User: How can a small helical protein grip a site where exposed nonpolar groups sit among charged side chains and open loop backbone? The target is receptor-interacting serine/threonine-protein kinase 1-like isoform X1 from Pocillopora verrucosa, possibly just one domain of it.

Target: MNYSFKDNSDTADDSPRKRRRSSSPSSSDPERNRSTAAPVKAGVPSNDELEDLSLELGGKWEELGGRLGFNQAAITCFDQDYRGLKKKAFKMLMAWKQREGFKATYKVLCDALCDKKVQCALLAEQFCCE

Starting minibinder: MLEKLFEVFRENYLEHIKEIKKELGAEESFFKNYLKEENIRLMFEYFLKNNGKDSLTFEEFIELLKTKLREYLREFFREEYEEYKKQ

Predicted complex (target, then binder):
Amino acid sequence: MNYSFKDNSDTADDSPRKRRRSSSPSSSDPERNRSTAAPVKAGVPSNDELEDLSLELGGKWEELGGRLGFNQAAITCFDQDYRGLKKKAFKMLMAWKQREGFKATYKVLCDALCDKKVQCALLAEQFCCE
Amino acid sequence: MLEKLFEVFRENYLEHIKEIKKELGAEESFFKNYLKEENIRLMFEYFLKNNGKDSLTFEEFIELLKTKLREYLREFFREEYEEYKKQ
């Protein structure tokens, strides 16, 4: 569903991300509470996107899990059942997606990443926004 | 007007779920949450938003349900069931 229709485009090709590679940010972070924010994507994150997010969460995965509705016992189970921060985070995110079905939206994920206890607004913008 | 579109969407969605369940050999409980009305409505809203609802004729809407929605759901549930089985 994330693939878009060919709209009535008047060009043979769009400016896809593949033609230009953005370099990593080299300056200080943008303000998290800017007055205008990129719109949050509609729908449910793909498994590939959640795996990519898992690589960047680091130790924040536990707080994110709490904001996504896992109690401490569940967080402890993820922590003990899997090795490595990436795998712990990915298994937690997959459990969230399976529990919620289509309610596991980019908006829910964005709000959780932006929570004051998680403080991952840059990741929220990167993974949840257009 | 949107309720009539939703009812058509819902009918096609449920038919696709039946087909996908047979293809995957998945148990009924795997689909339980995806069969809740709330989830079907969220998928309908997502479908409209990603497929340019402002420019669709009814005939184009029907074609998309039979092609794009079907293909999306088959891939979505195939991937989800593979992870589900690892539990």

Advisor: It has to cover the nonpolar groups without leaving buried polar atoms short of partners. All structures and binding effects here are computed rather than measured, and may be mistaken.

User: What does E38K do to the starting binder?

Advisor: It is expected to hurt. Glu38, on binder helix 3, forms a salt bridge with target Lys103, and the variant has no reliable pose. Lysine probably turns that attraction into repulsion.

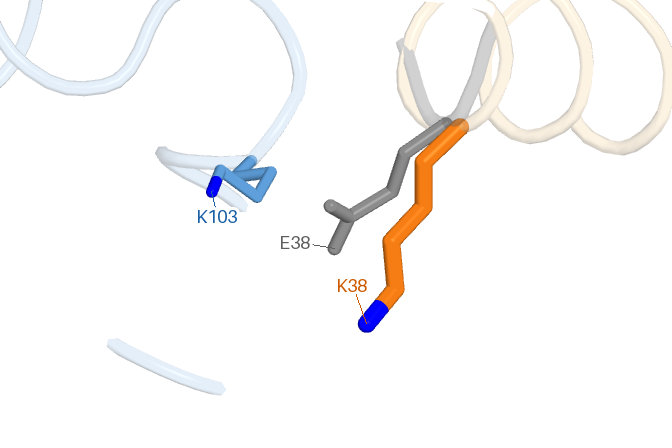
E38K on the earlier pose near target Lys103, with the old side chain gray, the new one orange and target residues blue. Throughout, dashed lines are the polar contacts of just the one model drawn; the description keeps to bonds found in a majority of the models.

User: And E38K+K68I+Y72V?

Advisor: The predicted effect is negative. On binder helix 4, Lys68 and Tyr72 originally touch target Tyr3 and Met1, but the variant cannot be placed with confidence. E38K is unfavorable alone, so the other mutations cannot be judged.

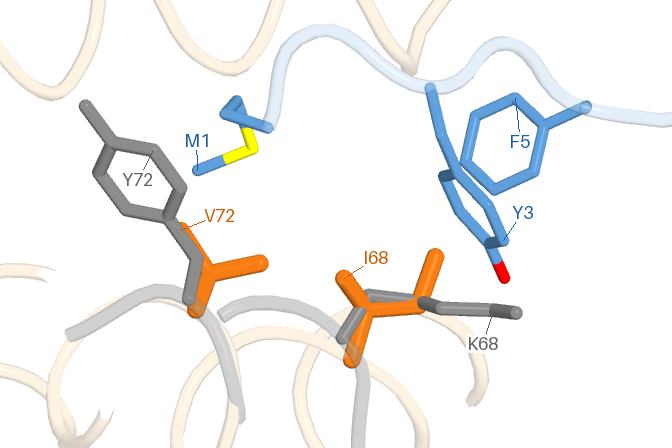
K68I and Y72V on the earlier pose, near target Met1, Tyr3 and Phe5.

User: What about M43R?

Advisor: This is expected to hurt. Binder Met43, on helix 3, lies against target Met1 and Phe102. With arginine no convincing pose emerges, plausibly because a charge suits those nonpolar neighbors poorly.

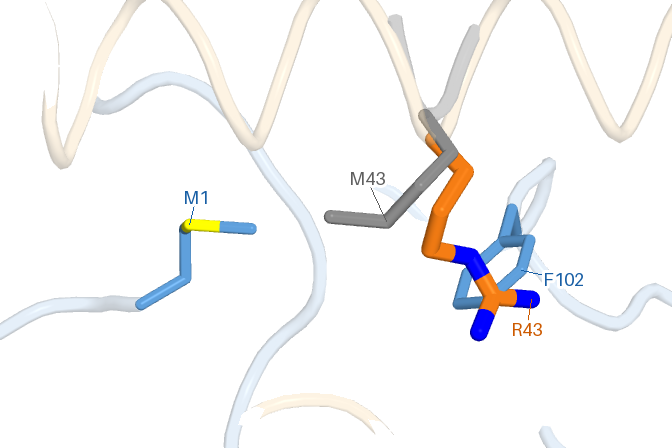
M43R on the earlier pose, near target Met1 and Phe102.

User: How does E38L+K49E fare?

Advisor: Its predicted effect is negative, and the starting design remains the running best. Leucine cannot form the salt bridge to target Lys103, while K49E reverses a helix 3 charge beside target Ala42. Either could explain why the pose becomes uncertain.

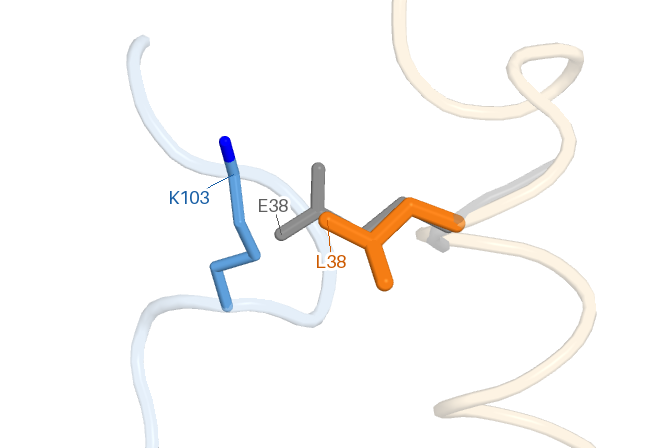
E38L on the earlier pose, near target Lys103.

User: And F76Y?

Advisor: It is expected to help greatly, and becomes the running best. On binder helix 4, tyrosine keeps phenylalanine's packing against target Lys97 and Phe102, while binder Asn39 gains a hydrogen bond to the backbone of target Glu100. The added hydroxyl has no evident partner, so the contacts explain the gain only partly.

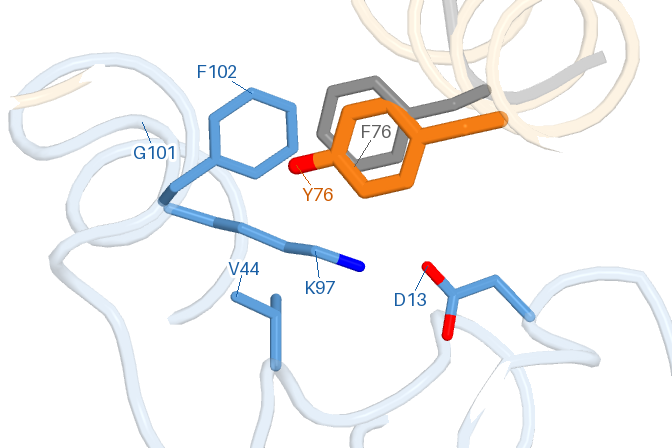
F76Y among target Val44, Lys97, Gly101 and Phe102.

User: What does Y34E+F77R do to that design?

Advisor: The predicted effect is strongly negative. Binder Tyr34, on helix 2, covers target Gly101 and Phe102, and binder Phe77, on helix 4, grazes Phe102. Replacing both rings with charges leaves no reliable pose, perhaps by stripping away nonpolar cover.

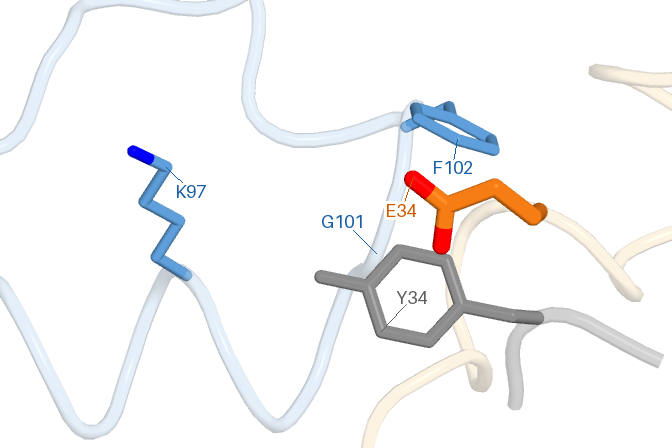
Y34E on the earlier pose, near target Lys97, Gly101 and Phe102.

User: What about Y46R+E80Q?

Advisor: The pair is expected to help a great deal, giving a new running best. On binder helix 3, Arg46 keeps tyrosine's contact with target Gly43 and adds a hydrogen bond to the Phe102 backbone. On helix 4, Gln80 still hydrogen-bonds to target Asn47, and trades glutamate's salt bridge with target Lys97 for a hydrogen bond. The pose also shifts, and neither mutation can be credited alone.

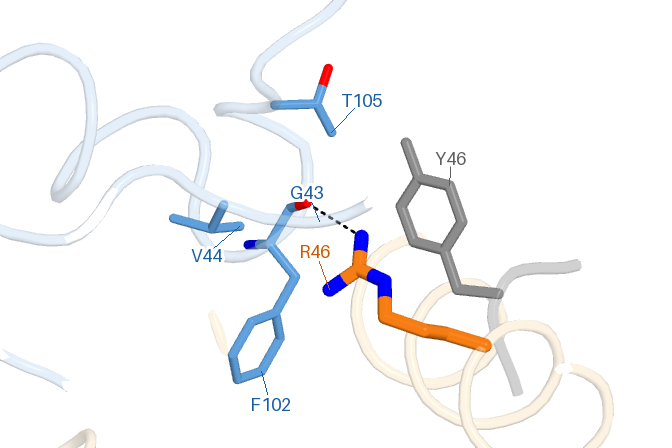
Y46R near target Gly43, Val44, Phe102 and Thr105.

User: And E38P+N51S?

Advisor: The predicted effect is large and negative, with no trustworthy pose. Proline removes the salt bridge to target Lys103 and may distort binder helix 3. Binder Asn51 only brushes target Phe5 and Lys6, so proline is the likelier cause, though this is not isolated.

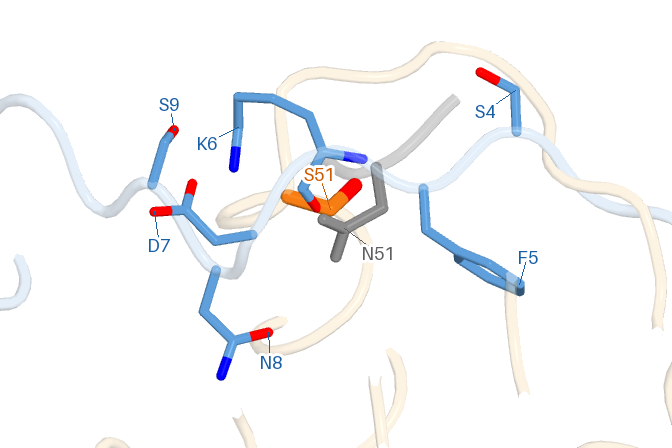
N51S on the earlier pose, beside target Ser4 through Ser9.

User: How about L5M+N50K+E83W?

Advisor: It is expected to hurt badly. In the binder, position 5 on helix 1 loses target Tyr3, and position 50 on helix 3 loses its light touch on target Ser9. The pose shifts, and position 83 on helix 4 leaves target Phe90 and Met94 for Val40 and Lys107. New contacts need not mean a better design.

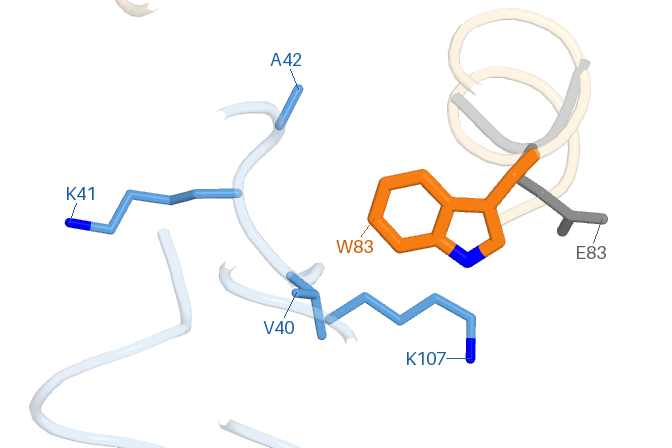
E83W near target Val40 and Lys107, with the old binder laid onto the new pose.

User: What does S55G+L64I+E75Y do?

Advisor: The predicted effect is strongly negative, and the binder has no dependable placement. Its loop residue Ser55 had touched target Ser4, while Leu64 and Glu75 on helix 4 had no lasting target contact. The contacts explain little here.

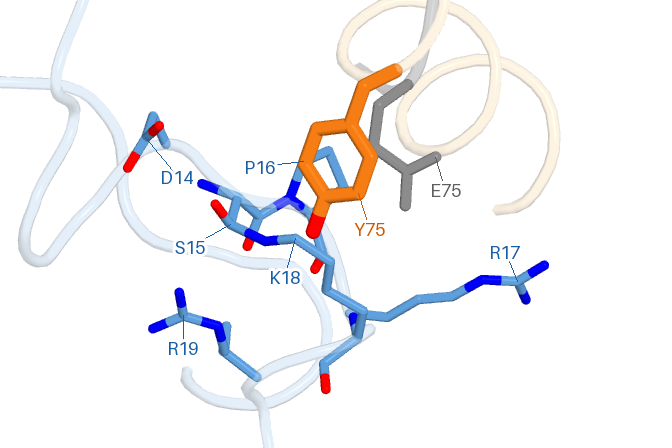
E75Y on the earlier pose, near target Asp14 through Arg19.

User: And N50K alone?

Advisor: It is expected to hurt severely. Binder Asn50 only skims target Ser9, yet lysine, with no stable contact itself, gives a different pose. The reason is unclear, but this mutation could suffice to explain the result for L5M+N50K+E83W.

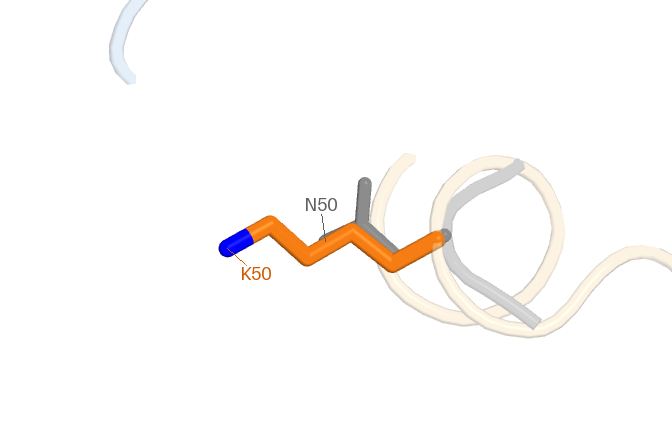
N50K with the old binder laid onto the new pose and no target residue close enough to draw.

User: What about K36T+L42A+R46I?

Advisor: The predicted effect is positive, and this becomes the running best. Binder loop position 36 has no lasting target contact before or after. On helix 3, Ala42 keeps leucine's contacts with target Phe102 and Lys103, while Ile46 keeps target Gly43 but gives up arginine's backbone hydrogen bond.

The pose shifts, bringing binder Tyr72 and Leu73 onto Phe102, while binder Phe30 and Asn33 lose contacts with target Gln98. Smaller side chains may let the helices close around Phe102, though no single mutation is isolated.

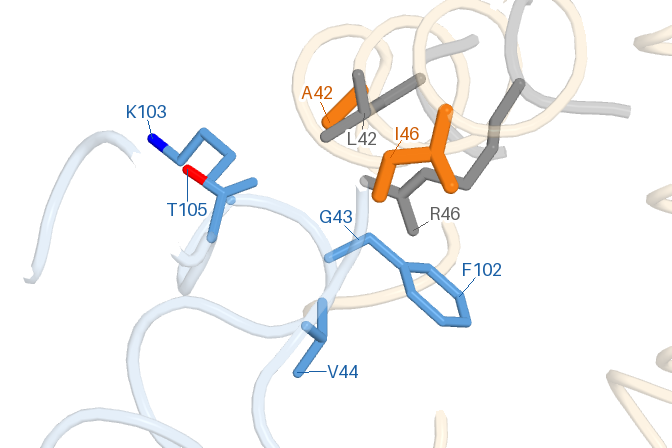
R46I and L42A near target Gly43, Val44, Phe102 and Lys103.

User: How does F77H+E83M fare?

Advisor: It is expected to hurt greatly. Binder Phe77 now rests against target Phe102, and binder Glu83 against target Met94, but the variant has no reliable pose. The more polar histidine may cover Phe102 poorly, though methionine could also be responsible.

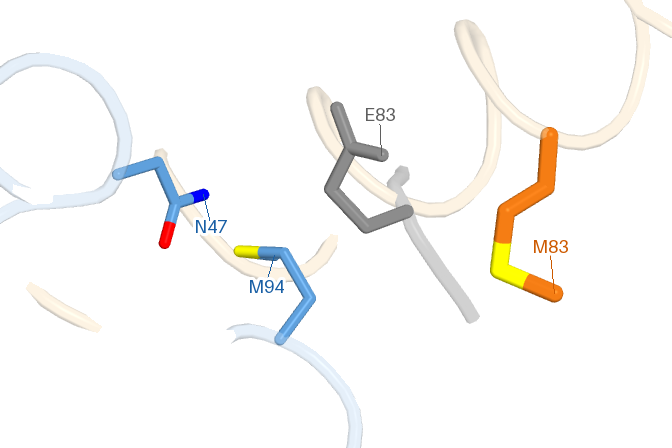
E83M on the earlier pose, near target Asn47 and Met94.

User: And A42G in the binder?

Advisor: The predicted effect is about neutral, so alanine stays. Glycine loses target Lys103 and only grazes Phe102, but the pose shifts and binder Asn39 settles against that ring, perhaps compensating.

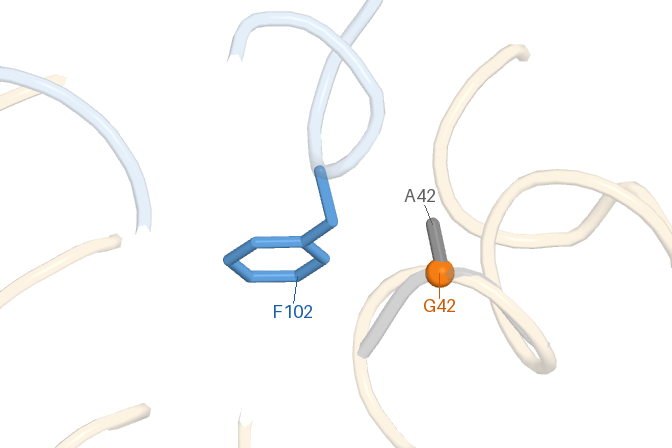
A42G near target Phe102, with the old binder laid onto the new pose.

User: What about Q80I?

Advisor: It is expected to make little difference, and is not kept. Binder Gln80's hydrogen bond to target Asn47 gives way to isoleucine packing against target Lys97 and Gln98. In the shifted pose, the backbone of binder Glu79 bonds to Asn47, which may offset the loss.

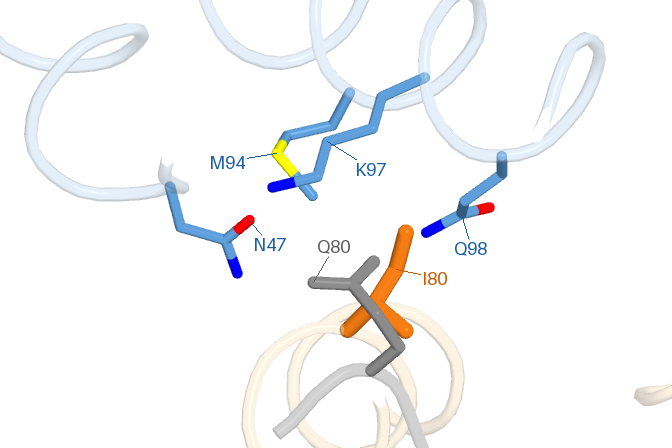
Q80I among target Asn47, Met94, Lys97 and Gln98.

User: And M43K+E83M+Q87Y?

Advisor: The predicted effect is sharply negative. The pose shifts, and binder position 43 leaves target Phe102 to brush target Asp81. Binder position 83 loses target Met94, and terminal position 87 loses its hydrogen bond to target Gln98. The lysine echoes M43R, suggesting that positive charge is unwelcome there, but all three may contribute.

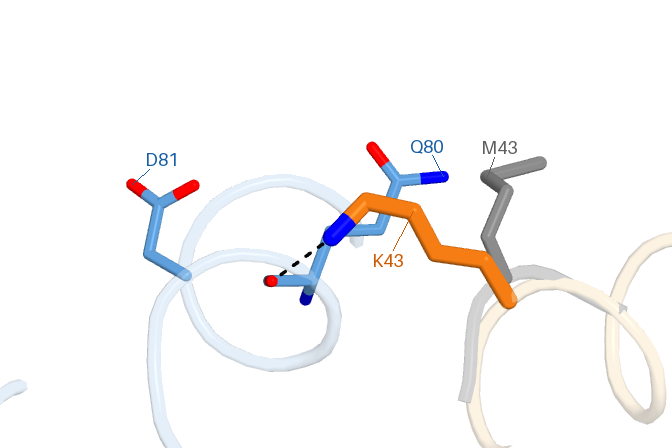
M43K near target Gln80 and Asp81, with the old binder laid onto the new pose.

User: What does Y13L do?

Advisor: It is expected neither to help nor to hurt much, so tyrosine stays. On binder helix 1, leucine loses tyrosine's contact with target Phe102. As the pose shifts, binder Tyr72 also leaves that ring and Asn39 joins it, suggesting that its cover can rearrange.

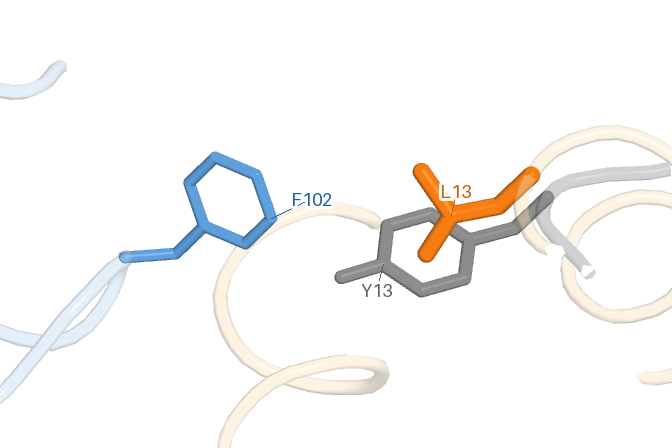
Y13L near target Phe102.

User: And the reversion Y76F?

Advisor: The predicted effect is roughly neutral, and the running best stands. Binder Phe76 keeps target Lys97 and Phe102 and adds Val44 in a shifted pose. Despite the earlier large gain, the hydroxyl seems dispensable in this background.

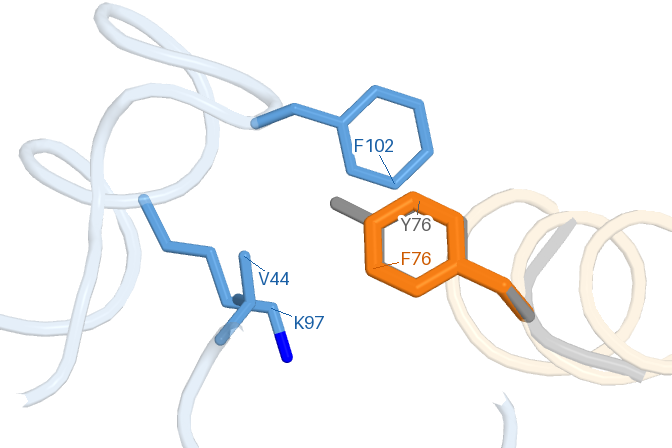
Y76F near target Val44, Lys97 and Phe102, with the old binder laid onto the new pose.

User: Which design is best overall?

Advisor: The one carrying K36T+L42A+Y46I+F76Y+E80Q relative to the start. It is predicted to bind far better, with a confidently modelled interface.

Final binder: MLEKLFEVFRENYLEHIKEIKKELGAEESFFKNYLTEENIRAMFEIFLKNNGKDSLTFEEFIELLKTKLREYLREYFREQYEEYKKQ

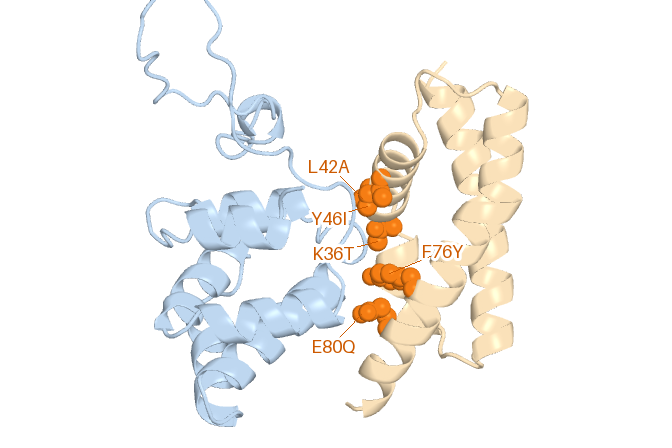
The whole final complex, with the target pale blue, the binder pale orange and side chains that differ from the start as orange spheres.

User: What does this target want from a binder?

Advisor: The predictions favor nonpolar and aromatic cover around target Phe102, supplied by binder Tyr13, Tyr34, Ala42, Met43, Tyr72, Leu73, Tyr76 and Phe77. Position 76 accepts either aromatic ring, 42 can be very small, and 13 tolerates leucine. Binder Ile46 and Lys49 extend the packing to target Gly43 and Ala42.

Around this center, binder Asn33 and Asn39 hydrogen-bond to the backbone of target Arg99, Glu100 and Phe102. Binder Gln80 and Gln87 bond to target Asn47 and Gln98, although isoleucine serves about equally well at 80.

The predictions disfavor positive charge at binder position 43 and lysine at 38 or 50. Every variant replacing binder Glu38 fares worse, although it is not among the final contacts. Replacing Tyr34, Phe77 or Glu83 also looks risky, but that evidence comes only from combined mutations.